# Substitutions in a minibinder against beta-ketoacyl-[acyl-carrier-protein] synthase III

A tryptophan, sharing a helix with two arginines, offers a broad aromatic surface within a highly charged site on beta-ketoacyl-[acyl-carrier-protein] synthase III from Planctomycetota. An 88-residue minibinder meets this site with two helices and the loop between them. All structures and binding outcomes described here are computed, not measured.

Target sequence: MGNLKGVRIAGTGSYVPERIVTNEDLAALGCDSDWIVRRTGILQRRHAEPGQATSDLCYEAALRCLENANVSVDEIDLILVATITPDHPTPSTACHLQRRLGAVAPAMDIGAACAGFMYALVTGAQFVSNGNARNVLVIGADLMSRTVDPEDKKTYPLFGDAAGAALLVPSTQDECQSTECNGSAADSTIQTDGLLAYQLGSEGCGGEMLCIPAGGSRTPITTDGEDSASRYLQMDGRGVFKWAVRVFDESAKDVLRAANVSSDQLSLVVLHQANQRIIDSAVSDLNVPPEKVFVNLDKYGNTSGASIPLALDEAARAGRLKEGDLVLLCGFGAGLAWGTALFRW

Starting binder: SSEEEVDEWEEIVDQLMDENEQAIEEVLDSGNFSNEIDDLLEEADKLLIEIRRLVKQARENGDNEEEIRELIREFRRTMREVRRAMRR

Folding the sequences together gives this model.
């Protein structure tokens, strides 16, 4: 749990592949399209073309983010890419992005699966808060369509491909109001923009609940002896659902308490777009009107590390976020891991 | 004691969540998709959300026991109807 000061989001951007894959396109799996919608909330998802890799989606999201923030590539001080689908095991996807942008900033990947954007966001916020960077580009991106078995109706329909980006900069409002008043009546009631509170967490004991068994040093991919199913995402759907519901409830309440904010003050909640049933549970847990919980799962499915920044960018473009609005962000996924943060927009 | 009763309710909620997720998985595995089964599963989801809410309130102020019991009975009836419909 932490409270960083002096950091705000100056811009957002996102990119989704142009190829739309509908529930009807998945008929060969034997899944009824109405059933998929009722159980998941997903109508369609986007699949990258065979020639596209994660850095390609990151590039498009980054350009849009920099334009939105009115910041040039030369001004970037640090590039963070949260992904579990890197272009290659090495070098980092962030370095591919750095070269393609023509940036000179240091660049690295962050690995925390579907919580990765939140981990990268908080990591970048540390650099801004301590004065070591002014403009930190944070990207969450995954091509999840390449991690799930096309023959598996339990996983393949759930996921899509995307990238989302946010630019972190120093806050403009964090301290000037607290001290020089007449003392007796003055207090720090002036609102501070940017990051107000956050929590990162991990439960490594749950690592087998959500895992891609092959492709790392534990189980290398070889030409012989490799089980083809082990290359794909394995998911304990029951365990993951129960865990996600509890983690969101607990971390949201912890972060709101740390910021001294009640849930009725929230303007928007953006949580990982994994499943409508988890989102419905979050609405109940926070006791907020359903319209305050943002949903784009119906268009994109679960885009893993991209889900939070994609949703945040869409909300901003739709006019759902105004200066001074309180926005709660929550990402969670394999590790098991989560990150929750409260921003004043 | 009310603290011990709330702990028991929370254990029951955990069991109900397991039952609900197992039923959804069984429907998916069977390929037996019908509007009746979908409607029953949606009702079960709504009941679980409300049961969880009431159990949390009971931890704070100790009331809701009769309402919790009623909703649990309704949830279990709904799960029996899902199993019955799947046998079709």
């Amino acid at each position: 749990m932490g409270n960083l000061k002096g950091v705000r989001i100056a811009g957002t951007g996102s990119y989704v592949p142009e190829r739309i894959v509908t529930n009807e396109d998945l008929a060969a799996l034997g899944c009824d399209s109405d059933w998929i919608v009722r159980r998941t909330g997903i109508l369609q998802r986007r699949h990258a073309e065979p020639g596209q890799a994660t850095s390609d989606l990151c590039y498009e999201a980054a350009l849009r983010c920099l334009e939105n923030a009115n910041v040039s590539v030369d001004e970037i001080d640090l590039i963070l890419v949260a992904t579990i689908t890197p272009d290659h095991p090495t070098p980092s996807t962030a370095c591919h992005l750095q070269r393609r942008l023509g940036a000179v900033a240091p660049a690295m990947d962050i690995g925390a699966a579907c919580a990765g954007f939140m981990y990268a966001l908080v990591t970048g916020a540390q650099f801004v808060s301590n004065g070591n960077a002014r403009n930190v580009l944070v990207i969450g991106a995954d091509l999840m369509s390449r991690t799930v078995d096309p023959e598996d109706k339990k996983t393949y329909p759930l996921f899509g491909d995307a990238a989302g980006a946010a630019l972190l900069v120093p806050s403009t409002q964090d301290e000037c109001q607290s001290t020089e008043c007449n003392g007796s009546a003055a207090d720090s009631t002036i609102q501070t923009d940017g990051l107000l509170a956050y929590q990162l967490g991990s439960e490594g004991c749950g690592g087998e609940m959500l895992c891609i068994p092959a492709g790392g040093s534990r189980t290398p991919i070889t030409t012989d002896g490799e089980d083809s199913a082990s290359r794909y995402l394995q998911m304990d759907g029951r365990g993951v659902f129960k865990w996600a519901v509890r983690v969101f409830d607990e971390s949201a309440k912890d972060v709101l308490r740390a910021a001294n904010v009640s849930s009725d003050q929230l303007s928007l909640v953006v949580l990982h777009q994994a499943n409508q049933r988890i989102i419905d549970s979050a609405v109940s847990d926070l006791n907020v009107p359903p319209e305050k919980v943002f949903v784009n799962l119906d268009k994109y499915g679960n885009t893993s590390g991209a889900s939070i920044p994609l949703a945040l960018d869409e909300a901003a473009r739709a006019g759902r976020l105004k200066e001074g609005d309180l926005v709660l962000l929550c990402g969670f996924g394999a590790g098991l891991a989560w990150g929750t943060a409260l921003f004043r927009w | 004691s009310s603290e011990e009763e709330v702990d028991e309710w929370e254990e029951i909620v955990d069991q109900l969540m397991d039952e609900n997720e197992q039923a959804i998985e069984e429907v998916l595995d069977s390929g037996n998709f019908s509007n009746e089964i979908d409607d029953l599963l949606e009702e079960a989801d709504k009941l679980l959300i409300e049961i969880r809410r009431l159990v949390k309130q009971a931890r704070e102020n100790g009331d809701n026991e009769e309402e919790i019991r009623e909703l649990i009975r309704e949830f279990r009836r709904t799960m029996r109807e899902v199993r019955r419909a799947m046998r079709r």

Each variant is built from, and compared with, the best design so far, called the incumbent. Substitutions always refer to the binder.

## D45A

With D45A, the binder ends up with worse predicted binding. Asp45, on its second helix, forms salt bridges with target Arg39 and Arg277, whereas alanine holds no lasting contact. Binder Leu41 and Ile49 also lose their packing, suggesting that the carboxylate helps seat this stretch of helix. The starting design remains the incumbent.

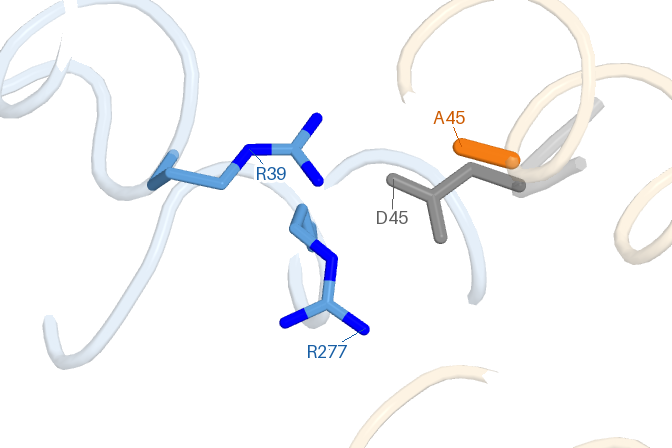
D45A beside target Arg39 and Arg277, with the old side chain in gray, the new one in orange and target residues in blue. Dashes in these pictures mark polar contacts in a single prediction; some don't hold up in repeat predictions, and the text doesn't count them.

## F33N, D45S, I49V and R52K

The predicted affinity of the variant combining F33N, D45S, I49V and R52K comes out far behind. In the incumbent, loop residue Phe33 rests against target Asp32 and Trp35. Along the second helix, Asp45 pairs with target arginines, Ile49 touches target Asp280, and Arg52 pairs with target Asp285. The variant cannot be placed reliably, so its contacts are unknown. Losing an aromatic ring and a charge together is a plausible cause, and the set is discarded.

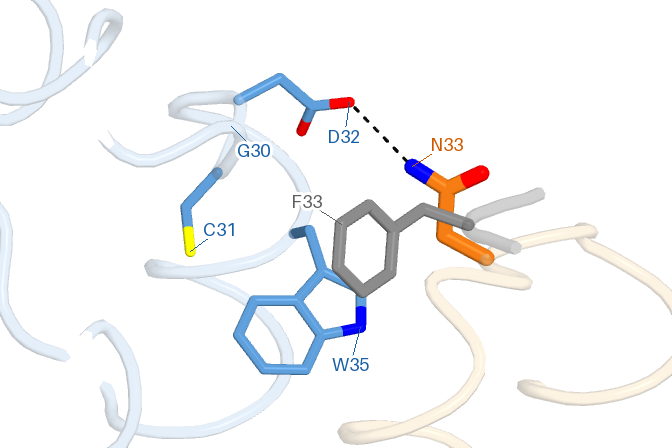
F33N with target Gly30, Cys31, Asp32 and Trp35.

## D18E, L28P, D38E and E42P

When D18E, L28P, D38E and E42P are introduced, modelled binding is weakened. Binder Glu18 adds a salt bridge to target Arg238, while Glu38 keeps the bridge to target Arg38 but nears the like charge of target Asp32. Pro28 still touches target Trp35 but lacks leucine's contacts with target Lys153 and Lys154, and position 42 stays marginal. Both prolines fall in helices, where they may distort the backbone, although their effect is not isolated. The incumbent stands.

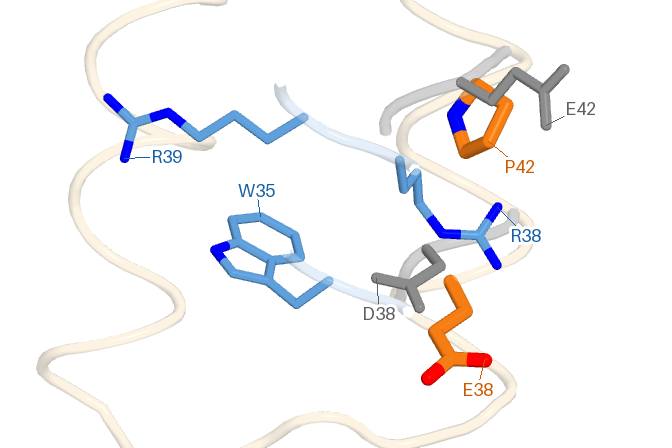
D38E and E42P with target Trp35, Arg38 and Arg39.

## D38E

The predicted effect of D38E alone is stronger binding. Asp38, on the binder's second helix, lies against target Arg38 and pairs with its charge. Glutamate keeps that packing, adds target Trp35, and forms its salt bridge with target Arg39 instead. The extra methylene apparently lets one side chain reach both the indole and a positive charge. D38E is carried forward.

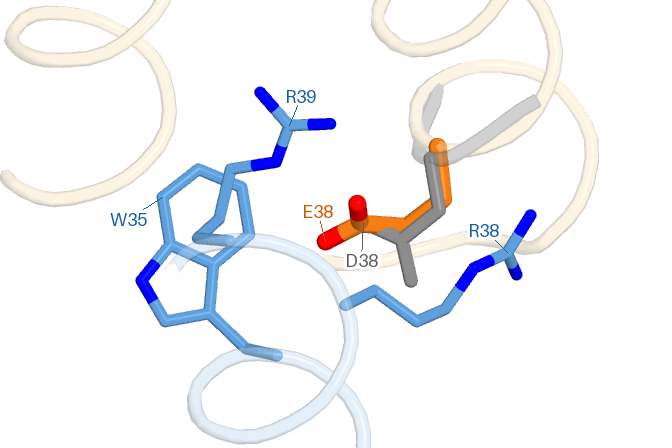
D38E with target Trp35, Arg38 and Arg39.

## E38Q and E42D

As for E38Q with E42D, the binder is predicted to bind better. Gln38 gives up the bridge to target Arg39 but preserves the packing, and it hydrogen bonds to target Asp34 and makes a backbone hydrogen bond with target Arg38. One turn along the binder, Asp42 bridges both arginines, where Glu42 paired only with Arg38. The two may divide the work, with an amide facing the acid and a carboxylate facing the bases. Both enter the incumbent.

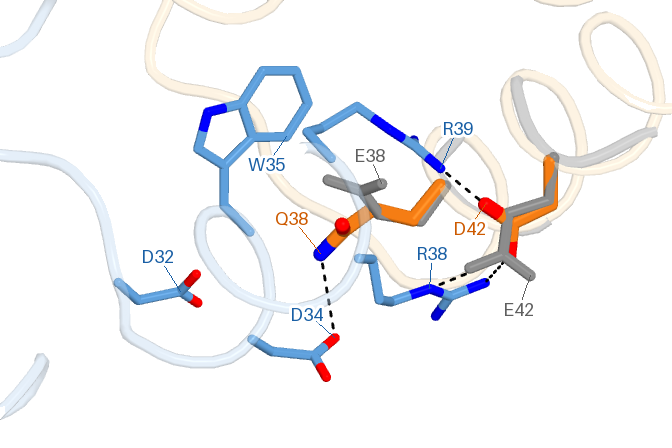
E38Q and E42D with target Asp32, Asp34, Trp35, Arg38 and Arg39.

## D18E, E21K, E25Y and K56G

Set against the incumbent, the D18E, E21K, E25Y and K56G variant falls far behind in computed affinity. On the incumbent's first helix, Asp18 touches target Lys242, Glu21 pairs with target Arg277, and Glu25 with target Lys154 and Arg238. Binder Lys56 bridges target Asp249 and Asp285. No dependable bound structure emerges for the variant. Lost ion pairs and a lysine facing arginines could both contribute, and none of the substitutions is kept.

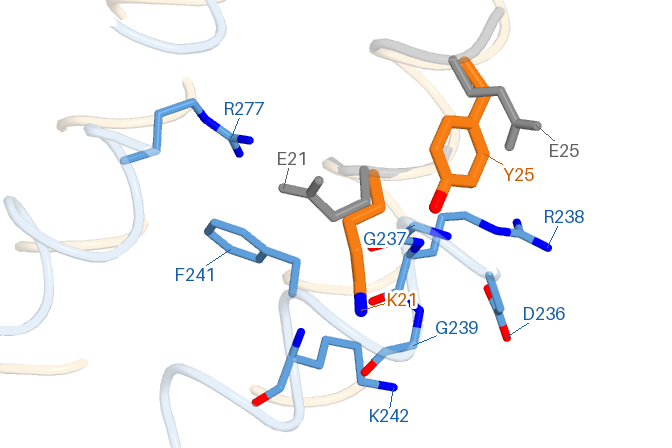
E21K and E25Y, with the variant laid onto the earlier design's pose, near target Arg238, Phe241, Lys242 and Arg277.

## Q22R

Introducing Q22R leaves predicted binding essentially unchanged. Gln22, on the binder's first helix, leans on target Arg238, which the new arginine only grazes. That contact seems to contribute little, and Gln22 stays.

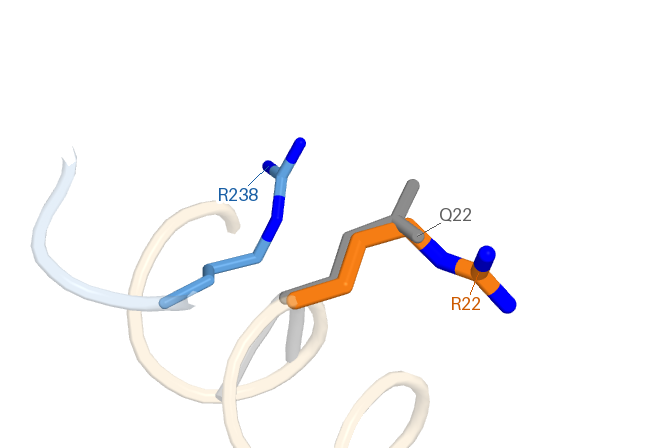
Q22R beside target Arg238.

## D42Q

The expected effect of D42Q is weaker binding. Glutamine hydrogen bonds to target Arg38 and rests against it, but aspartate's salt bridges to target Arg38 and Arg39 disappear. Binder Leu41 also loses contact with the latter. This single substitution suggests that a neutral polar group cannot fully replace the charge here. Asp42 is retained.

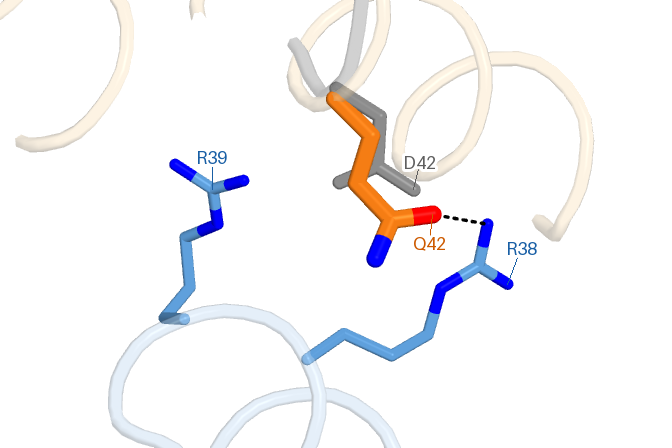
D42Q with target Arg38 and Arg39.

## L28F, Q38L, D42E and R52K

With L28F, Q38L, D42E and R52K, the binder ends up with far worse modelled binding. Phe28 covers the same target residues as leucine but lacks the backbone hydrogen bond to target Lys153. Leu38 preserves packing without glutamine's hydrogen bonds, and Glu42 pairs with target Arg38 alone. Lys52 maintains the bridge to target Asp285, while binder Lys56 loses its own. Accumulated polar losses may explain the decline, and the incumbent is unchanged.

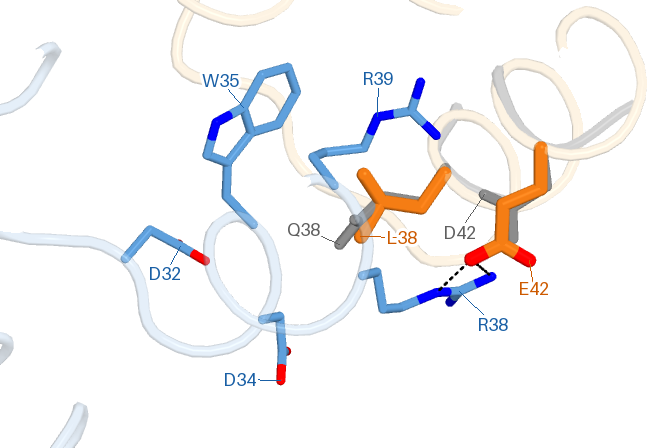
Q38L and D42E with target Asp32, Asp34, Trp35, Arg38 and Arg39.

## D18Q

The predicted affinity of the D18Q variant trails far behind the incumbent's. Binder Asp18 lies against target Lys242, whereas glutamine merely brushes target Arg238. Nearby packing also suffers, as binder Met17 leaves target Val245 and binder Glu21 leaves target Phe241. Although both gain a new interaction with Arg238, the rearrangement suggests that an acid at position 18 helps align the first helix. Asp18 stays.

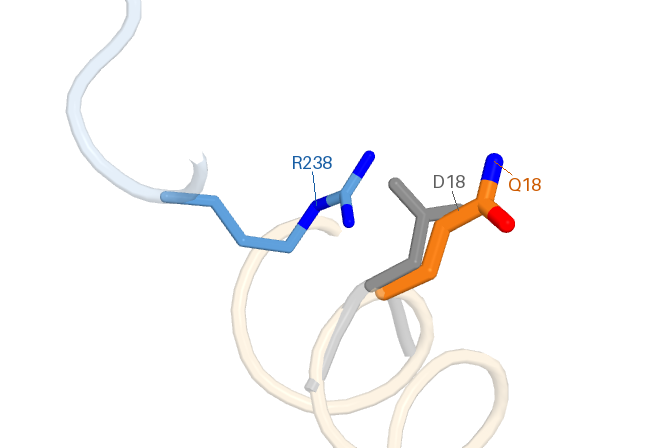
D18Q near target Arg238, with the old binder laid onto the new pose.

## D45Y

When D45Y is introduced, computed binding is greatly weakened. Tyrosine still lies against target Arg277 and hydrogen bonds to its backbone and to target Asp280, but the salt bridge is gone. Binder Met17, Gln22 and Glu25 also lose contacts. Together with D45A, this points to a need for negative charge, with the ring's bulk a possible further cost. Asp45 is retained.

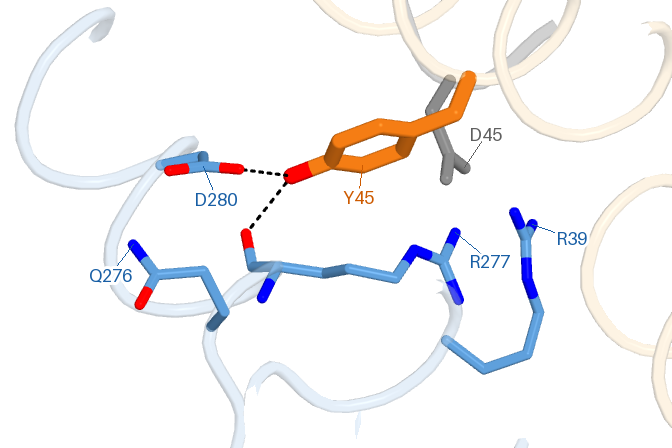
D45Y with target Arg39, Gln276, Arg277 and Asp280.

## D18E

D18E alone is expected to make binding neither stronger nor weaker. Glutamate keeps the packing against target Lys242 and gains a salt bridge to it, while binder Asp14 loses its bridge to the same lysine. The exchange may cancel out, and the contrast with D18Q suggests that charge matters more than length here. The incumbent keeps Asp18.

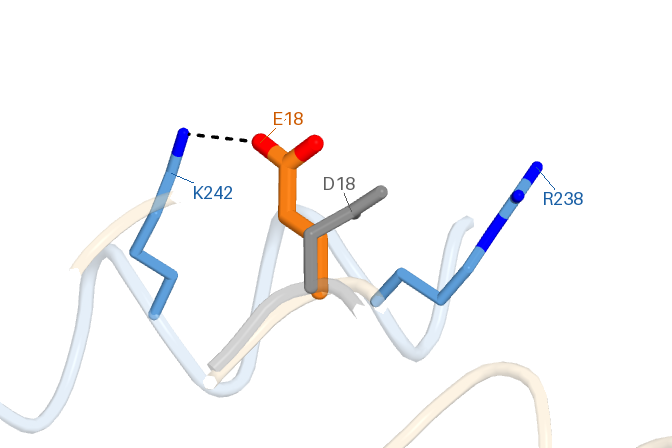
D18E with target Arg238 and Lys242.

## D29E

As for D29E, the binder is predicted to bind about as well as before. Either acid at this first-helix position pairs with target Lys154, and glutamate's added packing against that lysine brings no evident benefit. Asp29 stays.

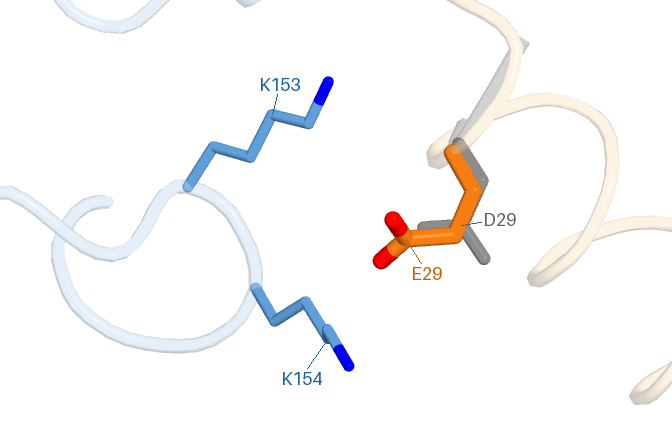
D29E with target Lys153 and Lys154.

## E25G and D42S

The modelled affinity of the E25G and D42S variant comes out behind. Glycine removes the salt bridges to target Lys154 and Arg238 and may loosen the first helix. Serine offers a hydrogen bond to target Arg39 in place of bridges to both neighbouring arginines. The result agrees with D42Q, although either substitution could be responsible. Neither is kept.

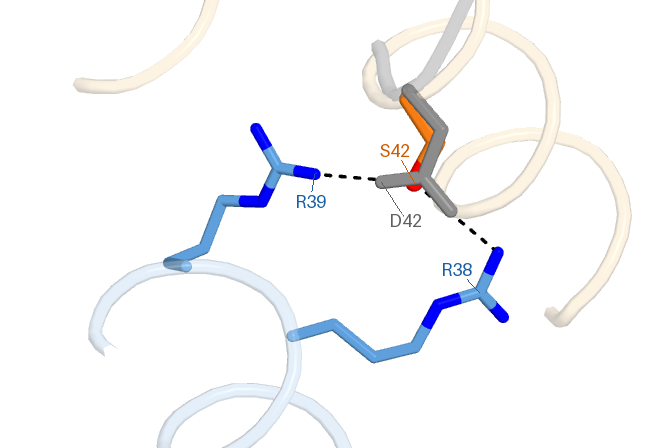
D42S with target Arg38 and Arg39.

## W9F, I12E, D14W and L28Q

When W9F, I12E, D14W and L28Q are introduced into the first helix, predicted binding is improved. Positions 9 and 12 make no persistent target contact before or after. Trp14 trades aspartate's salt bridge with target Lys242 for packing against target Val245 and Arg246. Gln28 stays against target Trp35 and Lys154 but leaves Lys153, and binder Glu25 loses its bridge to Lys154. Surface buried by the new indole is a plausible source of the gain, but no variant isolates it. All four are carried forward.

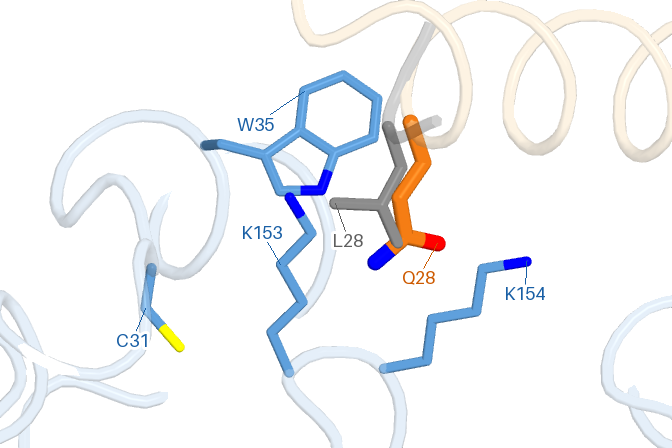
L28Q with target Cys31, Trp35, Lys153 and Lys154.

## The resulting design

The best design overall carries W9F, I12E, D14W, L28Q, D38Q and E42D. It is predicted to bind far better than the starting design, and its interface is modelled with confidence.

Final binder: SSEEEVDEFEEEVWQLMDENEQAIEEVQDSGNFSNEIQDLLDEADKLLIEIRRLVKQARENGDNEEEIRELIREFRRTMREVRRAMRR

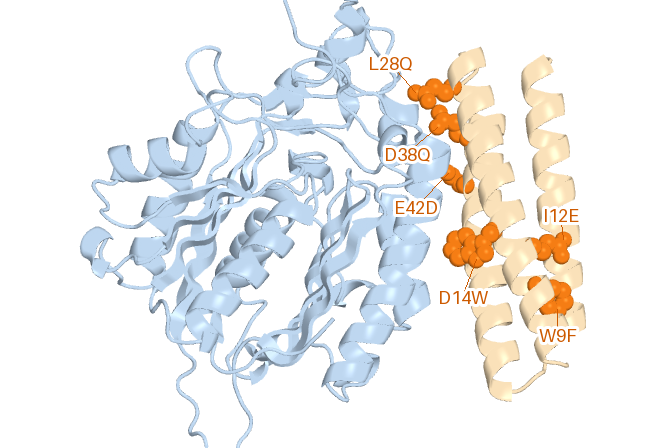
The final complex, with the target in pale blue, the binder in pale orange and side chains that differ from the start as orange spheres.

## What the target wants from a binder

The predictions favor acids facing the target's basic residues: aspartate or glutamate at binder position 18 for target Lys242 and Arg238, aspartate at 42 for target Arg38 and Arg39, and aspartate at 45 for target Arg277. At position 38 they favor a polar side chain long enough to reach target Trp35, with glutamine alongside Asp42 the best combination tried. Binder Glu21 also pairs with target Arg277, and binder Arg52 and Lys56 meet target Asp249 and Asp285, although these positions are never varied alone.

Nonpolar packing accompanies the charges. In the favored design, binder Ile24, Val27, Phe33 and Leu41 gather around target Trp35, while binder Trp14 and Met17 cover the target helix bearing Phe241 and Val245. Positions 22 and 29 tolerate the substitutions tried. The predictions argue most clearly against removing the charge at 18, 42 or 45 and, on the weaker evidence of combined substitutions, against prolines or glycines in the contacting helices and charge reversal at 21.